# Mutating a minibinder against a MerR family regulator

Our target is a MerR family transcriptional regulator from Actinomycetes, possibly just one domain of it.

Target sequence: MRISELSARTGVSPRSLRYYEQQGLITADRRDNGYRDYTDDAVVTVLTIRSLYDLGFPSELIRVVLPCTTGEAVDQAVCRSVVDRVTGIRDDIAERVTHLARTRDTLTYFLSEQAAPGDAADRQGTGPARQAFLRQRFVPGAATATDD

Starting binder: SKKAVEDMKKTVRIFERRQLKLLKKMEEAPPERNPFYALLIGELYIAALSGAKEAREEEEDEELKEEYQKIIERVKKFYKKLQKKMEEIAKAK

Backbone model:
Amino acid sequence: MRISELSARTGVSPRSLRYYEQQGLITADRRDNGYRDYTDDAVVTVLTIRSLYDLGFPSELIRVVLPCTTGEAVDQAVCRSVVDRVTGIRDDIAERVTHLARTRDTLTYFLSEQAAPGDAADRQGTGPARQAFLRQRFVPGAATATDD
Amino acid sequence: SKKAVEDMKKTVRIFERRQLKLLKKMEEAPPERNPFYALLIGELYIAALSGAKEAREEEEDEELKEEYQKIIERVKKFYKKLQKKMEEIAKAK
Repeated sequence: MRISELSARTGVSPRSLRYYEQQGLITADRRDNGYRDYTDDAVVTVLTIRSLYDLGFPSELIRVVLPCTTGEAVDQAVCRSVVDRVTGIRDDIAERVTHLARTRDTLTYFLSEQAAPGDAADRQGTGPARQAFLRQRFVPGAATATDD
Repeated sequence: SKKAVEDMKKTVRIFERRQLKLLKKMEEAPPERNPFYALLIGELYIAALSGAKEAREEEEDEELKEEYQKIIERVKKFYKKLQKKMEEIAKAK
């Protein structure tokens, strides 16, 4: 398929797809007619790249992790190196989760202090709009894989 | 469009094939690698789910939105089966 079809199928702009190619994350065949041709596997690869970027993975780490996502045979030394790097990212994510939890708790306390005495517990746990606000602020963009 | 729905079905089947290959690698690997393979399988799930949900949101035809919803349910159901298999692999090691 052409870059415009790949863009339409993935929701990733042609500019971003060219950036992915520049970073070595995707490749196109240039065979019979001299234009770029992408496979159906490229759609899955692009969606995976977008998901990893949305999680905050830098291009260098995506480049290392991405080959491992195909399930194909890869150099075992590369995959061992990826495990060590992924451990560091997991630890960074764990700290971010802890920070987000503290932020949520701080906001909950602040909101309970604005409430009348005796009603704080009900106000802390209520209000669909307040829960929606907090989810919206700390949920990654439209690309996130949240359950509806 | 009907074509976009069929394209998403093909995309989901490729995601599933990659997840199954990774599950086999997890089964063959030492148990300290289990979190790594589980991470990769989970990232493929998130990517597939997010792609299908975005396609549903962009679709204007309500009947085609229902088709995307069926695809989303398939993706979730398949991942649930994978989670059970990953738990079984972890217990066997």

Every structure and binding outcome here comes from computation, and nothing has been measured.

## Trial 1: E54R

Once E54R is in the binder, predicted affinity is about unchanged, so we keep the starting design as our parent. Binder E54 forms a salt bridge with target R50. Arginine still rests against R50, but now sets positive charge beside positive charge. The salt bridge, it seems, contributes little.

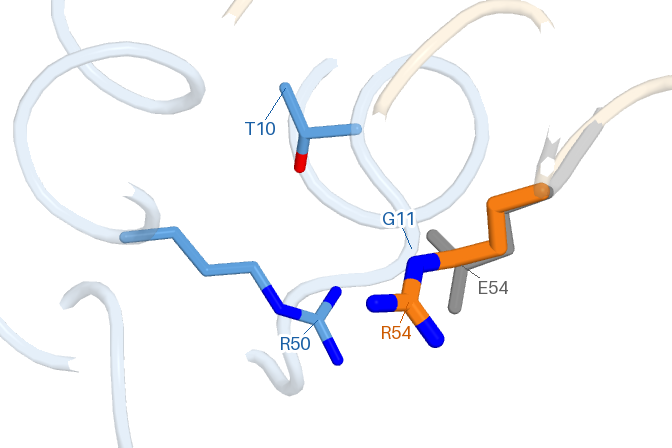
E54R near target R50, with the old side chain in gray, the new one in orange and target residues in blue. The close-ups each come from a single predicted structure, whose polar contacts are dashed; the discussion ignores those that don't recur across predictions.

## Trial 2: F36H

Upon F36H, the complex is predicted to form far less readily, and the parent stays. F36, in the binder's second helix, nestles against target C68, V82 and V83. With histidine, the binder cannot be placed reliably. A smaller, more polar ring is probably a poor match for this greasy patch.

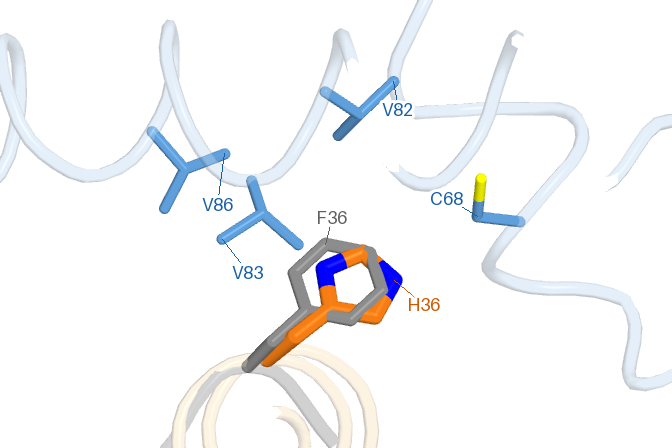
F36H laid onto the parent's pose, with target C68, V82, V83 and V86.

## Trial 3: G51A

Predicted affinity following G51A increases over the parent, and we carry the mutation forward. Glycine at binder position 51 only grazes target L47 and R50, whereas alanine's methyl group sits against L47. Alanine also favors helices, so the gain may come from both a closer fit and a steadier second helix.

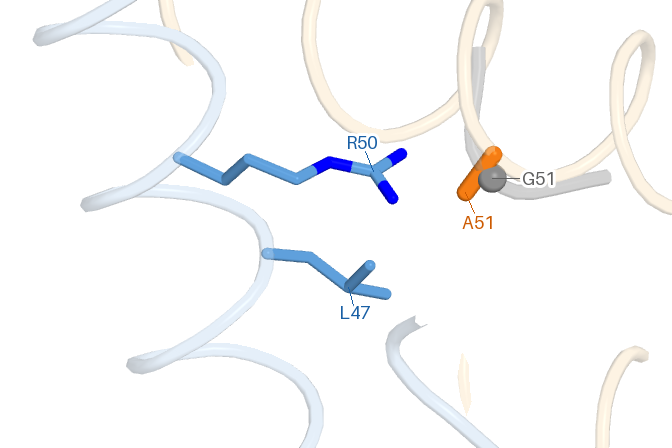
G51A beside target L47 and R50.

## Trial 4: L22H

With L22H in the sequence, computed affinity is far lower, and we discard the mutation. L22, in the binder's first helix, lies against target T69 and G71, where a helix gives way to a loop. Histidine leaves us without a trustworthy model of the complex. Perhaps this spot needs leucine's nonpolar, branched shape.

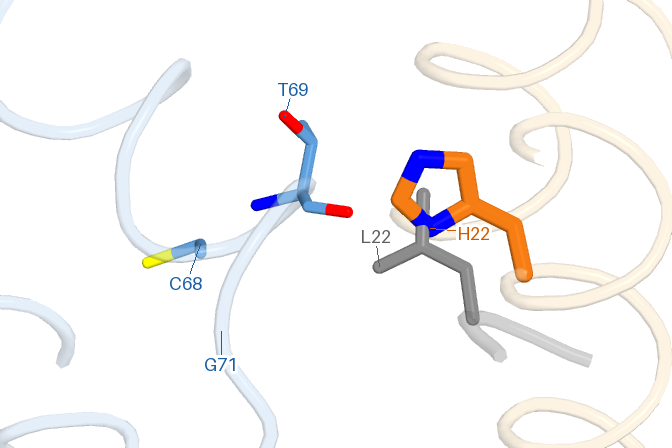
L22H with target C68, T69 and G71.

## Trial 5: K25R

Upon K25R, the modelled complex forms more readily, giving us a new parent. Binder K25 simply leans on target G71. Arginine hydrogen-bonds to the G71 backbone and reaches target A73 and Q76, while binder L44 picks up target T48. Loops expose backbone carbonyls, and arginine's long reach and broad tip plausibly suit them.

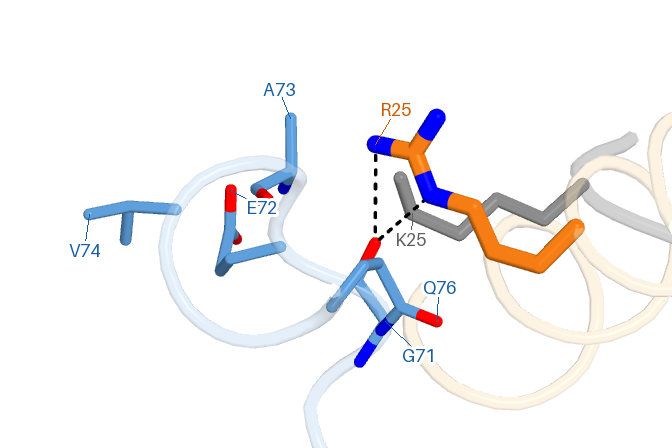
K25R along the target segment from G71 to Q76.

## Trial 6: P35E, E43L and E54R

Following P35E, E43L and E54R together, predicted affinity increases greatly, and all three enter the parent. Look along the binder's second helix. P35 has no lasting target contact, but glutamate reaches target V83. E43 holds a charge against target L52; leucine offers a nonpolar surface to both L52 and F57. R54 again trades the salt bridge for a like-charge contact with target R50.

Elsewhere, binder R33 gains hydrogen bonds to target Q76 and the V74 backbone, and binder F36 adds V74, although the first helix gives up some polar contacts. E54R was neutral alone, so I suspect the other two mutations, but we cannot separate their effects.

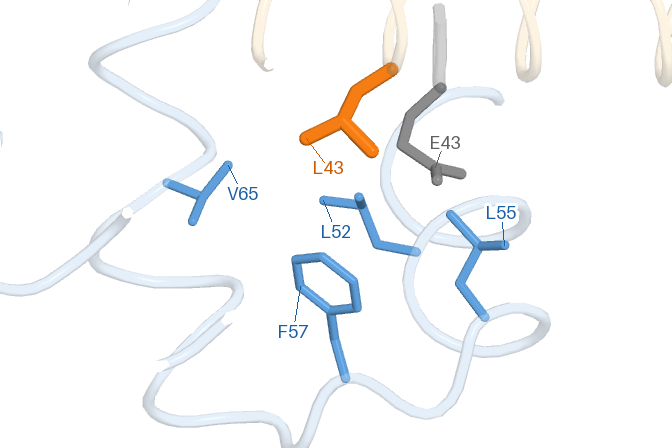
E43L among target L52, L55, F57 and V65.

## Trial 7: R18S, E35V and A51L

Once R18S, E35V and A51L are in, predicted affinity is much lower, so the parent stands. Binder R18 makes a salt bridge with target D41, hydrogen-bonds to its backbone and lies against target V44 and T70. Serine gives all that up and merely brushes target T69. Binder V35 and L51 keep their predecessors' partners, target V83 and L47, while binder D7 loses its salt bridge to target R9. Losing R18 is the likeliest cause, though this trial doesn't isolate it.

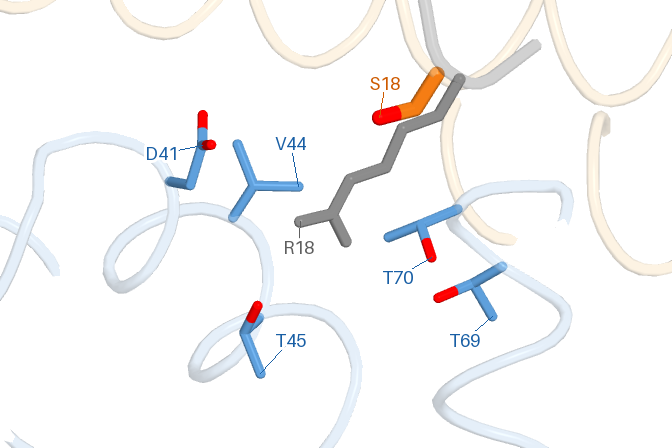
R18S with target D41, V44, T45, T69 and T70.

## Trial 8: I46A

Upon I46A, the complex is expected to form about as readily, and the parent is unchanged. Isoleucine and alanine both just skim target S51, so binder position 46 appears to have little to lose at the interface.

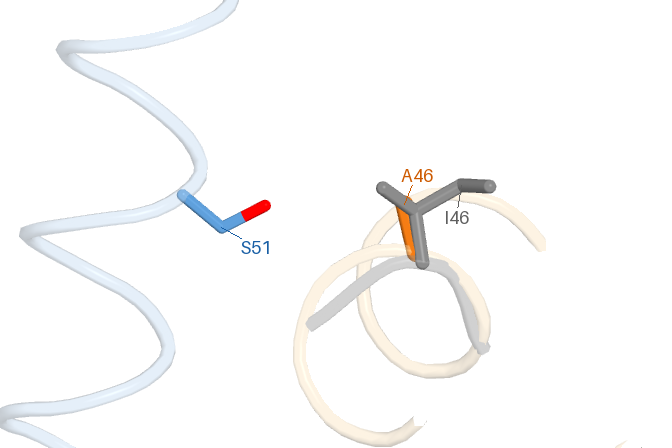
I46A near target S51.

## Trial 9: D7A, F15P and L40Y

Computed affinity following D7A, F15P and L40Y falls far below the parent's, and we keep none of them. In the parent, binder D7 pairs with target R9, binder F15 covers target V44 and L47, and binder L40 meets target C68. The variant yields no dependable binding arrangement. Proline may disrupt the first helix, tyrosine may crowd C68, and alanine cannot make the salt bridge, but we can't apportion the loss.

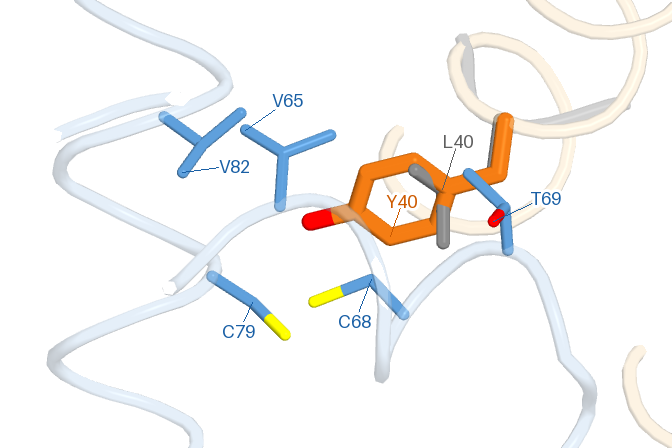
L40Y with target V65, C68, T69, C79 and V82.

## Trial 10: D7N, R25K and Y68F

With D7N, R25K and Y68F in place, predicted affinity is about the same, and we stay with the parent. Binder N7 still touches target R9, losing the salt bridge but also a like-charge encounter with target E5. Binder K25 keeps target G71 but drops the hydrogen bond and the A73 contact. Binder position 68 has no consistent target contact with either ring. Notice that we have undone K25R without a net cost: its benefit may depend on context, or the other mutations may compensate.

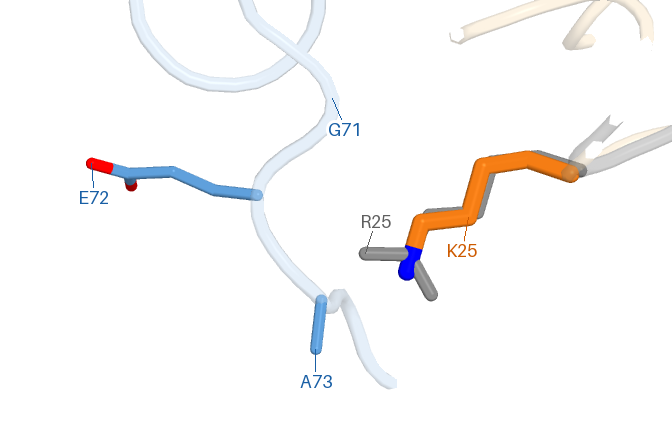
R25K beside target G71, E72 and A73.

## Trial 11: L44M

Upon L44M, the modelled complex forms about as readily, so the parent remains. Leucine and methionine at binder position 44 both rest on target T69. Either nonpolar side chain seems to serve.

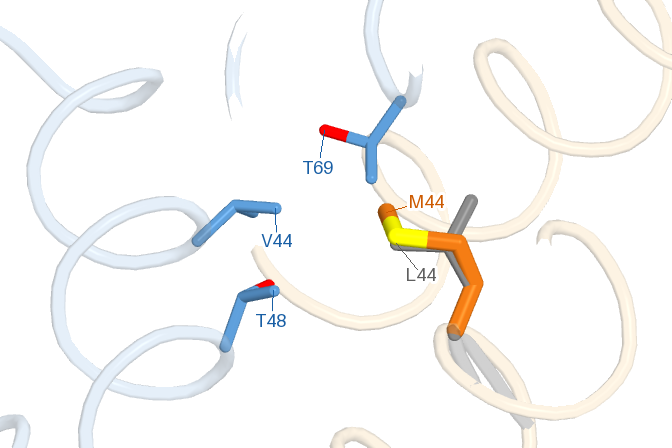
L44M with target V44, T48 and T69.

## Trial 12: L22Y

Predicted affinity following L22Y decreases relative to the parent, and we leave the mutation behind. Tyrosine keeps leucine's contacts with target T69 and G71 and adds hydrogen bonds to the target backbone from C68 to G71. However, binder R25 loses target A73, and binder L44 loses T69. The ring may nudge its neighbors away. Together with histidine, this suggests that polar rings suit the site less well than leucine, even when they find hydrogen bonds.

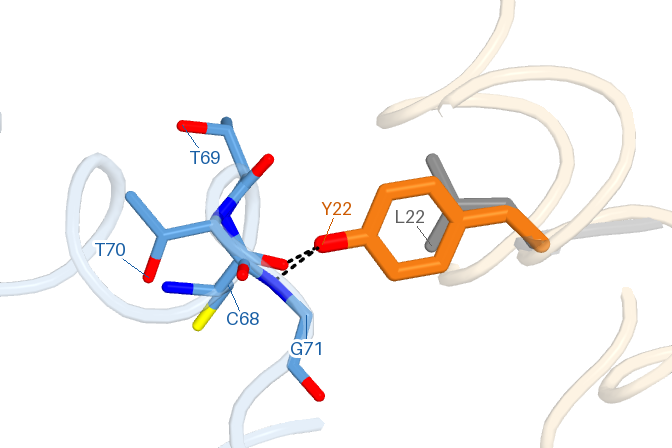
L22Y against target C68, T69, T70 and G71.

## Trial 13: R54V

Once R54V is in the binder, expected affinity is essentially unchanged, and the parent keeps its arginine. Valine removes the like-charge pairing with target R50, but also most of the contact. Having now seen acidic, basic and nonpolar side chains here, we can infer that binder position 54 is permissive.

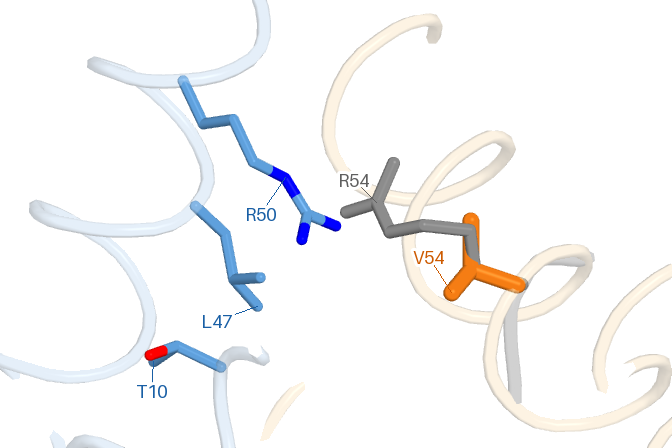
R54V near target T10, L47 and R50.

## Trial 14: A47R

Upon A47R, the complex is predicted to form less readily, so we retain alanine. Binder A47 lightly touches target L47, T48 and S51. Arginine presses against target L47 and hydrogen-bonds to S51, but brings its charge close to target R50. The first helix gains some contacts, while binder L22, L43 and L44 lose target G71, F57 and T69, respectively. Bulk and repulsion may be shifting the binder off its preferred seat.

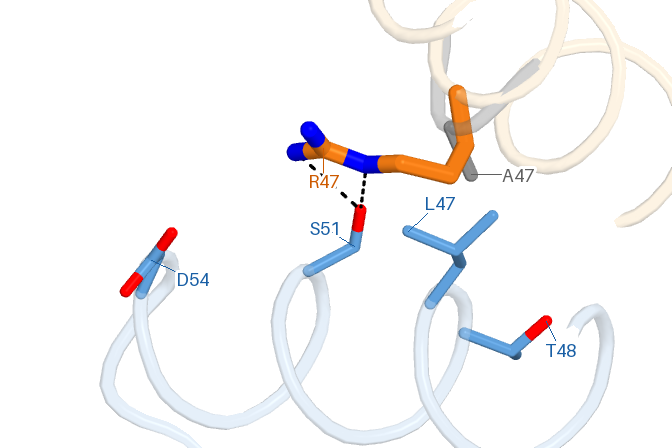
A47R with target L47, T48, S51 and D54.

## Trial 15: F15Y

Computed affinity following F15Y is roughly maintained, and the parent stays. Binder F15 contacts target V44 and L47. Tyrosine keeps V44, loses L47, and hydrogen-bonds to target T48 and the V44 backbone. Meanwhile, binder R54 gains a salt bridge with target D54, and binder R18 loses its hydrogen bond to the target D41 backbone. The gains and losses appear to cancel.

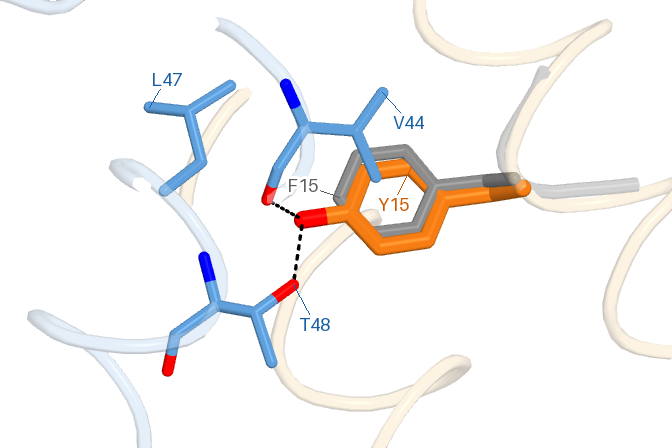
F15Y beside target V44, L47 and T48.

## The final design

Our best design is the one from trial 6, carrying K25R, P35E, E43L, G51A and E54R. It is predicted to bind far better than the start, with a confidently modelled interface.

Final binder: SKKAVEDMKKTVRIFERRQLKLLKRMEEAPPERNEFYALLIGLLYIAALSAAKRAREEEEDEELKEEYQKIIERVKKFYKKLQKKMEEIAKAK

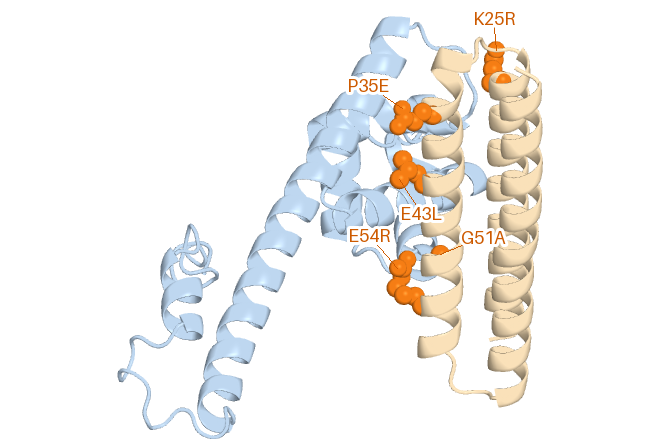
The final complex, with the target in pale blue, the binder in pale orange and side chains that differ from the start as orange spheres.

So what does this target want? The predictions favor a largely nonpolar face on the binder's second helix: phenylalanine at 36 against target C68, V74, V82 and V83, leucine at 40 and 43, and leucine or methionine at 44. They favor small alanines at 47 and 51, near target L47. Our largest gain comes with replacing both the proline at 35 and the charge at 43.

On the binder's first helix, they favor leucine at 22 and accept either phenylalanine or tyrosine at 15. Arginine at 18, facing target D41, looks worth keeping, though it was only changed in combination, and arginine at 25 helps in at least one context. Binder positions 46 and 54 leave us some freedom.

The predictions argue against histidine at 36, polar rings at 22, arginine at 47 and, less directly, proline at 15. Extra hydrogen bonds alone do not raise predicted affinity here, particularly when they come at the expense of existing nonpolar contacts.